Engineer: The target is bacterial NADH-quinone oxidoreductase subunit C, possibly just one domain of it. The site spans helices, strands and loops, and our binder is a 67-residue minibinder.

Target sequence: MSDTVLIDKVKTRFGAKVLESHDFRGDQTLTVEKSIIVELLEWLRDDPETDMCYLMDLTCVDYLDRKKERFEVVYHLFSLKFNHRIRIKCPVDEDDCEIDSVCPLFKSANWYEREVWDMYGVKFRNHPKLKRILLYEDFKGHPLRKDYPVNKRQPLIGPMN

Starting binder: GYNFKFDSVEDAVREAKRVFKEAKRTGDKMEARAMIMQAFQFFEGFDQDAPLILEFKRLVVEYRMSN

Folding the sequences together gives this model.
Amino acid sequence: MSDTVLIDKVKTRFGAKVLESHDFRGDQTLTVEKSIIVELLEWLRDDPETDMCYLMDLTCVDYLDRKKERFEVVYHLFSLKFNHRIRIKCPVDEDDCEIDSVCPLFKSANWYEREVWDMYGVKFRNHPKLKRILLYEDFKGHPLRKDYPVNKRQPLIGPMN
Amino acid sequence: GYNFKFDSVEDAVREAKRVFKEAKRTGDKMEARAMIMQAFQFFEGFDQDAPLILEFKRLVVEYRMSN
Repeated sequence: MSDTVLIDKVKTRFGAKVLESHDFRGDQTLTVEKSIIVELLEWLRDDPETDMCYLMDLTCVDYLDRKKERFEVVYHLFSLKFNHRIRIKCPVDEDDCEIDSVCPLFKSANWYEREVWDMYGVKFRNHPKLKRILLYEDFKGHPLRKDYPVNKRQPLIGPMN
Repeated sequence: GYNFKFDSVEDAVREAKRVFKEAKRTGDKMEARAMIMQAFQFFEGFDQDAPLILEFKRLVVEYRMSN
């Protein structure tokens, strides 16, 4: 399955919801509206010609002062059957700082989504247990945000016992 | 899937620390992060406030904040 065919299939199926695409030396990337993320990833996983069965990673980028949408949630999928990978990017506006959880599709998303919530403050709708995973519950703020105060440190570990 | 049934929190944290060291050796920040976050599945079924789990979280936070 050629990489160009996959990008074209996605564009045909999802139309204007595909905001941007590129293929750089076989590394496919699609930027899509966040509203289709569950439907897109489900189709990529289940369609026998794509078979993107493995979520390798789910992370977040903070584009403070560089893009209109401050955050970008990034998904890395892999097909064991075809030995192909794809990167999916979803812009997320700071003023509507949420996206649907893909935990129903990929159990591994549980920990990735909790880290993104903990570090960046992007909420994942319908996550089964969305709470901080690294920092203590009363920690104030999201320390991987670019505007997190450098000179004002909180304890990284909460009260013992 | 993983084989992630552990008899004790001590065994689960020992395996998580092994994965943490291996992740750091990959030389790829994205891969390392993914491996480390996947290790949290080892703690399912244990008290998430157990001292050894909190120690592991501290190691991960220090790694993430320095990278």

Analyst: Every structure and every change in binding here is a computed prediction, with no measurement to confirm it. At the start, binder helix 2 lies against target D57, W111, Y112 and E115, while helix 3 runs along the target loops bearing L134, P143 and L156. Each mutant is compared with the parent sequence, meaning the best design so far.

Engineer: Binder L54, in helix 3, has no steady contact with the target. How does L54R stack up against the parent sequence?

Analyst: Ahead of it in predicted binding, so L54R carries forward. The arginine lies against target I157, G158 and M160 and hydrogen-bonds to the backbone of G158 and P159. Its length and hydrogen-bond donors probably let it hold a loop that leucine could not.

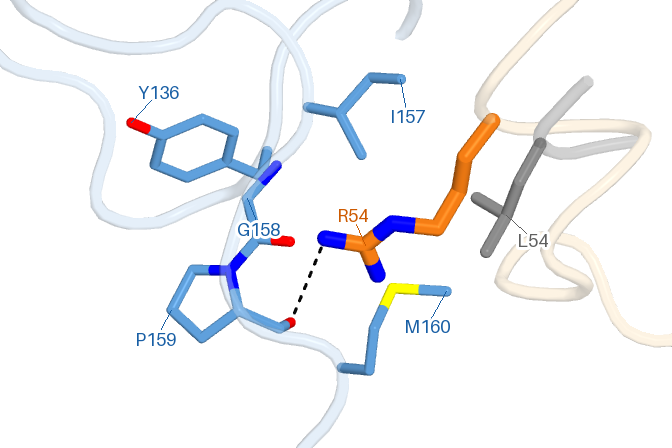
L54R near target Y136 and I157 to M160, with the old side chain gray, the new one orange and target residues blue. These views use one predicted model apiece and draw its polar contacts as dashes; the description keeps to bonds found in a majority of the models.

Engineer: Binder F40, in helix 2, touches target W111 and L134, and binder M65, in helix 3, touches target P143 and L144. F40L with M65R: good idea or bad idea?

Analyst: Neither, really. Predicted binding holds steady, and the parent sequence stays. L40 keeps both partners and adds target I133, while R65 keeps only L144 and sits near the like charge of target R153. Both replacements may be tolerated, or their effects may cancel.

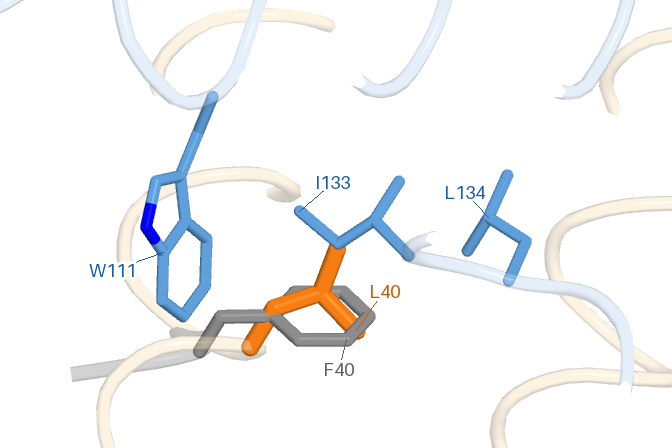
F40L beside target W111, I133 and L134.

Engineer: Binder E44, in helix 2, makes no lasting target contact. Does E44D hurt binding?

Analyst: Yes, it hurts predicted binding badly. The shorter acid just grazes target W111. Contacts shift elsewhere, with binder I36 leaving W111 and binder M37 trading target S108 for E115, but these shifts do not explain so large a drop.

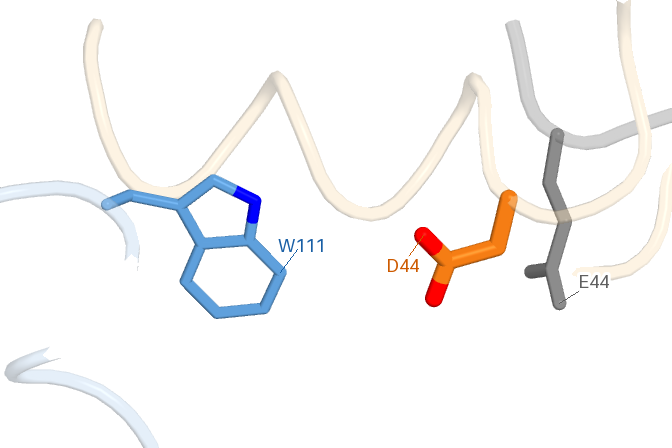
E44D beside target W111.

Engineer: Binder F40 rests on target W111 and L134, and binder R54 holds the target loop from I157 to M160. How does F40Y with R54D compare with the parent sequence?

Analyst: Far behind it in the prediction, with no reliable placement on the target. Aspartate is short and cannot donate arginine's hydrogen bonds, while tyrosine brings a hydroxyl to a hydrophobic patch. Either could contribute.

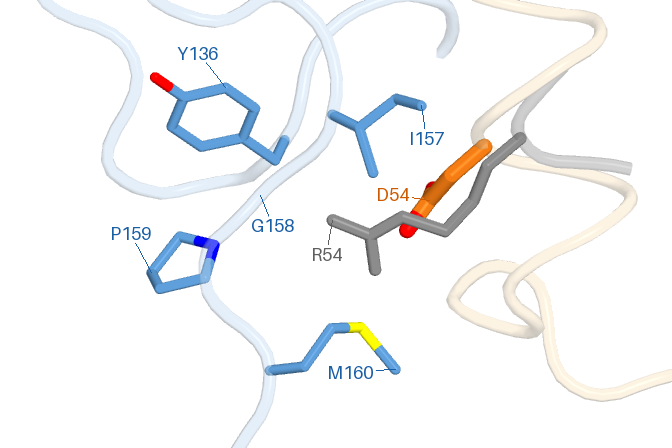
R54D with target Y136 and I157 to M160.

Engineer: In helix 2, binder R33 forms salt bridges with target D57 and E115, hydrogen-bonds to the target's L58 backbone and touches Y112. Binder M37 lies against target S108, W111 and Y112. Is R33V with M37S a good idea?

Analyst: Bad idea; predicted binding drops sharply, and the bound arrangement is uncertain. Valine cannot pair with the acids and serine offers the aromatic rings little surface, so two neighboring anchors may be lost together.

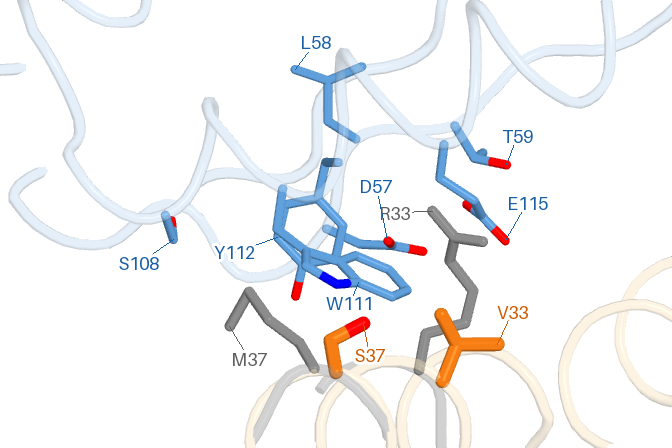
M37S and R33V overlaid on the parent pose, with target D57, L58, S108, W111, Y112 and E115.

Engineer: Binder M30, in helix 2, covers target strand residues M56, D57 and H76, and binder F40 meets target W111 and L134. Does M30V with F40Y hurt?

Analyst: Yes, modelled binding is much weaker. Both new residues keep the old partners, although binder R54 loses its bond to target G158. The contacts give no clear cause. Valine's poor fit to helices or the cost of burying tyrosine's hydroxyl might matter.

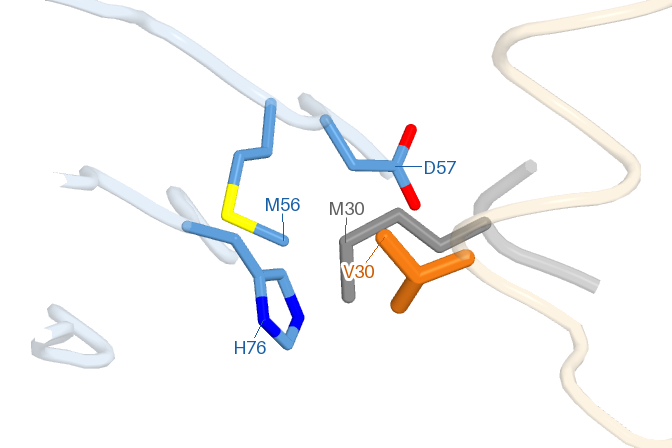
M30V against target M56, D57 and H76.

Engineer: Binder R54 lies along target I157, G158 and M160, bonding to that loop's backbone. Where does R54I stand against the parent sequence?

Analyst: Behind it in computed binding. Isoleucine finds no steady partner, and the binder shifts on the target. This single replacement suggests that a short, branched hydrophobic group cannot stand in for arginine's reach and polar tip.

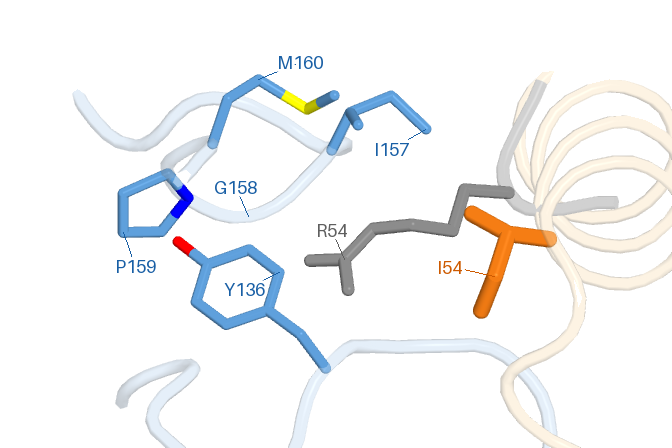
R54I with target Y136 and I157 to M160.

Engineer: Binder M30 touches target M56, D57 and H76, and binder K57, in helix 3, leans on target L134. M30T with K57R: good or bad for binding?

Analyst: Bad; expected affinity falls a long way. T30 retains only target D57, while binder R57 still meets L134. Threonine may be too short to cover the strands, but its effect cannot be separated from that of K57R.

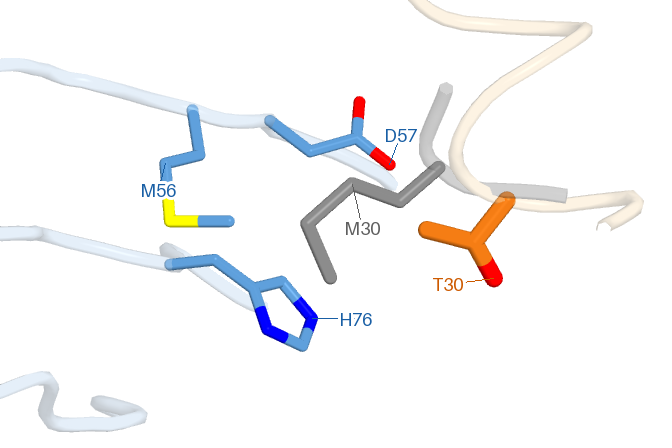
M30T against target M56, D57 and H76.

Engineer: Binder P51, in helix 3, sits against target M160. Does P51N hurt binding?

Analyst: Yes, the predicted loss is large. Asparagine still touches M160, so that contact does not account for it. Proline's rigid ring may help position the helix, or its nonpolar surface may suit methionine better than an amide does.

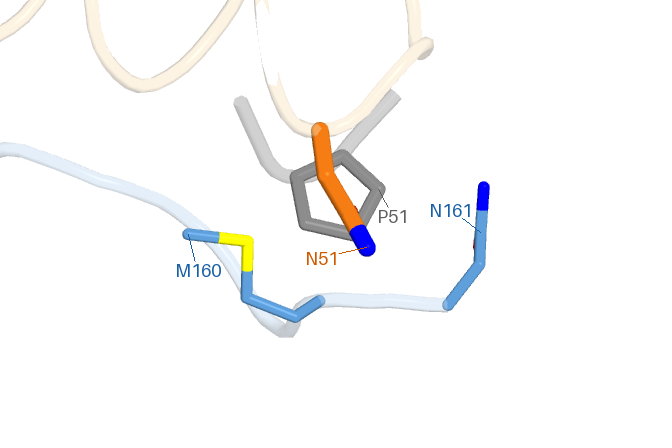
P51N beside target M160 and N161.

Engineer: Binder R33 pairs with target D57 and E115, while binder K57 and V60, in helix 3, both touch target L134. How does the mutant with R33Y, K57W and V60Y stack up?

Analyst: Far behind the parent sequence, by prediction, and without a dependable pose. Losing the positive charge beside the acids could be responsible, as could crowding two large rings around L134.

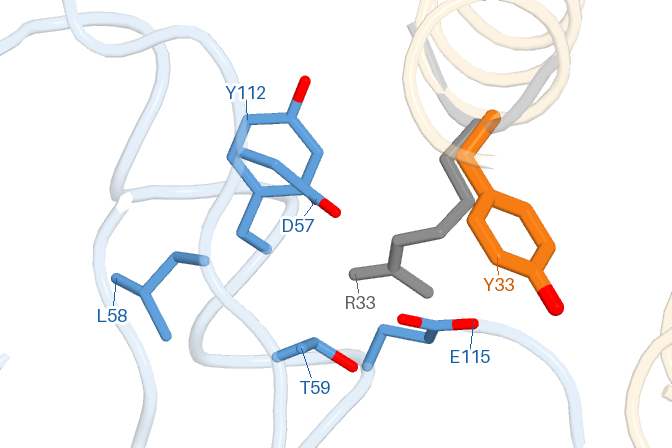
R33Y overlaid on the parent pose, with target D57, L58, T59, Y112 and E115.

Engineer: Binder R33 bridges those same acids, binder M37 meets target S108, W111 and Y112, and binder R54 holds the target's M160 loop. Is combining R33S, M37Q and R54L a good idea?

Analyst: Bad idea; computed binding drops steeply. S33 hydrogen-bonds to target D57, Q37 touches both target rings and bonds to Y112, and L54 rests on target I157 and M160. These contacts probably cannot repay the lost salt bridges and backbone hydrogen bonds.

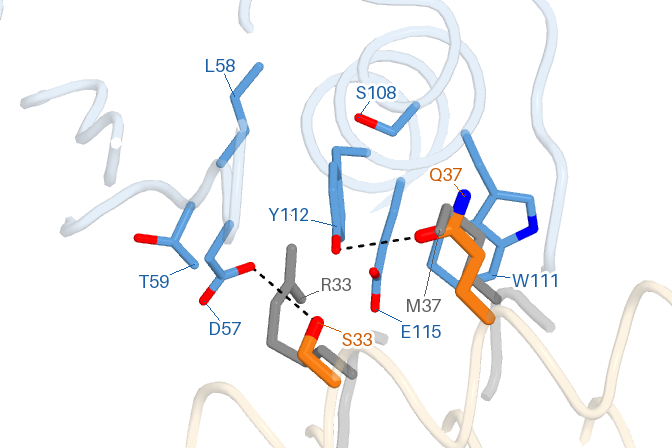
M37Q and R33S with target D57, L58, S108, W111, Y112 and E115.

Engineer: Take the same binder arginines, R33 at the target's acids and R54 on its loop. Does R33Y with R54W hurt?

Analyst: Yes, severely, according to the prediction. The binder shifts, with Y33 hydrogen-bonding to target E115 and W54 settling against target L135, Y136 and G158. Aromatic bulk seems a poor substitute for the arginines' polar interactions, though neither replacement is isolated here.

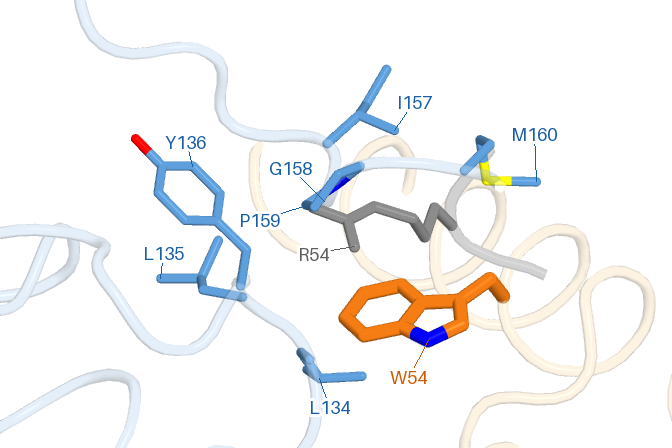
R54W with target L134 to Y136 and I157 to M160.

Engineer: Binder F40 contacts target W111 and L134. How does F40K fare against the parent sequence?

Analyst: Far behind it in predicted binding, and no trustworthy pose emerges. The likely trouble is placing a charge against hydrophobic side chains, where it would shed water with little compensation.

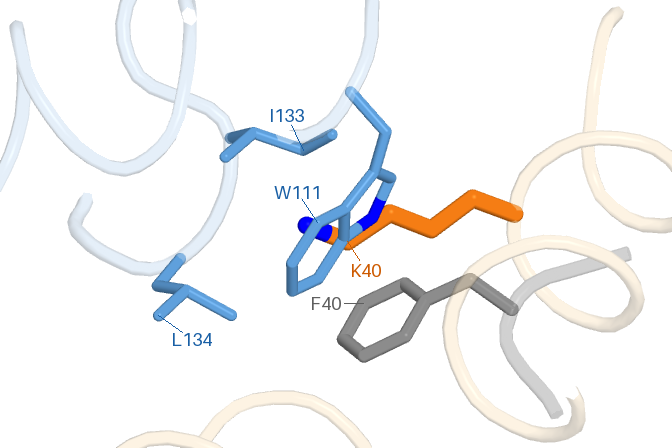
F40K overlaid on the parent pose, with target W111, I133 and L134.

Engineer: In helix 2, binder M37 touches target S108, W111 and Y112, while binder Q41 and E44 have no steady partners. M37F, Q41M and E44D together: good idea or bad idea?

Analyst: Good idea; predicted affinity rises, and all three carry forward. F37 keeps the same partners, M41 reaches target W111, and D44 has no lasting contact, while binder M30 leaves the target strands. Fuller hydrophobic cover around W111 probably helps, though no single replacement can take the credit. E44D alone is strongly unfavorable, so its cost is either outweighed or dependent on context.

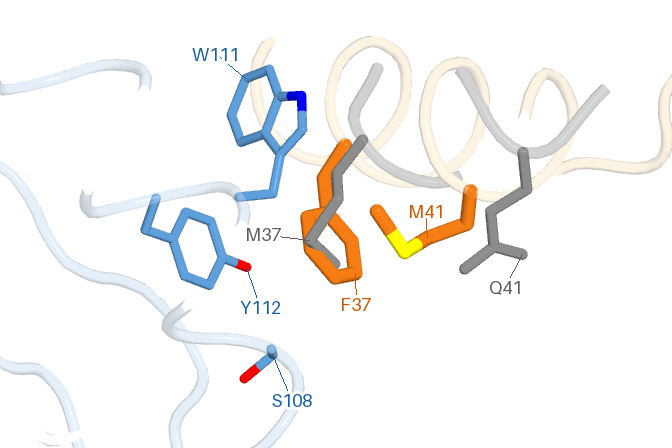
M37F and Q41M beside target S108, W111 and Y112.

Engineer: Binder F43, in helix 2, has no steady target contact. Binder R64, in helix 3, forms a salt bridge with target E115 and touches L144. Does F43L with R64K hurt?

Analyst: No, it helps predicted binding, and both join the parent sequence. K64 keeps those contacts and adds target L134, L43 stays off the interface, and binder M30 returns to the target strands. Lysine may fit better, or leucine may adjust the binder's own packing.

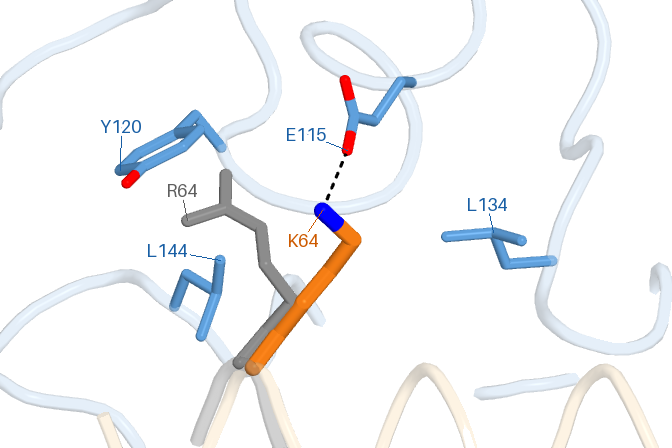
R64K with target E115, Y120, L134 and L144.

Engineer: In helix 2, binder A34 grazes target Y112, and binder F37 covers target S108, W111 and Y112. Binder E62, in helix 3, rests on target L156. How does the mutant with A34G, F37I and E62N stack up?

Analyst: Far behind the parent sequence in modelled binding. G34 has no steady contact, I37 loses target S108, and N62 only brushes L156. Thinner packing and glycine's tendency to loosen helices are both plausible causes.

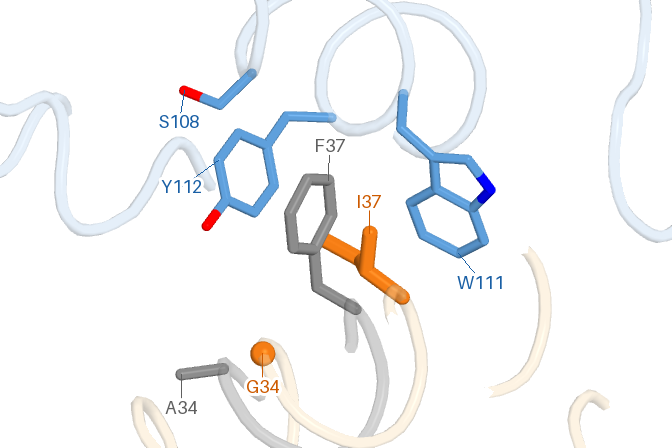
F37I and A34G beside target S108, W111 and Y112.

Engineer: Which design is best overall?

Analyst: The one carrying M37F, Q41M, F43L, E44D, L54R and R64K. It is predicted to bind far better than the start, and its interface is modelled with confidence.

Final binder: GYNFKFDSVEDAVREAKRVFKEAKRTGDKMEARAMIFQAFMFLDGFDQDAPLIREFKRLVVEYKMSN

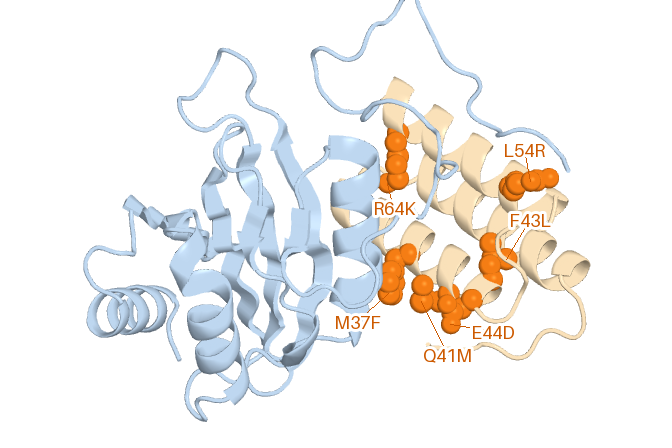
The final complex, with the target pale blue, the binder pale orange and side chains that differ from the start as orange spheres.

Engineer: What does this target want from a binder?

Analyst: The predictions favor a hydrophobic center with positive charges around it. On binder helix 2, F37, F40 and M41 cover the target patch formed by W111, Y112 and L134, and leucine appears acceptable at position 40. The long side chain of binder M30 covers the target strands. Binder R33 pairs with target D57 and E115, and binder K64 also meets E115.

On binder helix 3, P51 and R54 are favored beside target M160, although the arginine's backbone hydrogen bonds are not seen in the final model. Binder K57 bonds to the target's I133 backbone, while hydrophobic V61 and M65 on the binder cover the target loops around L134, P143 and L156.

Single replacements argue against lysine at binder position 40, asparagine at 51, isoleucine at 54 and E44D on its own. With less certainty, since the replacements come in groups, the predictions also disfavor removing R33, shortening M30, putting tyrosine at 40, or using small or polar side chains at 37.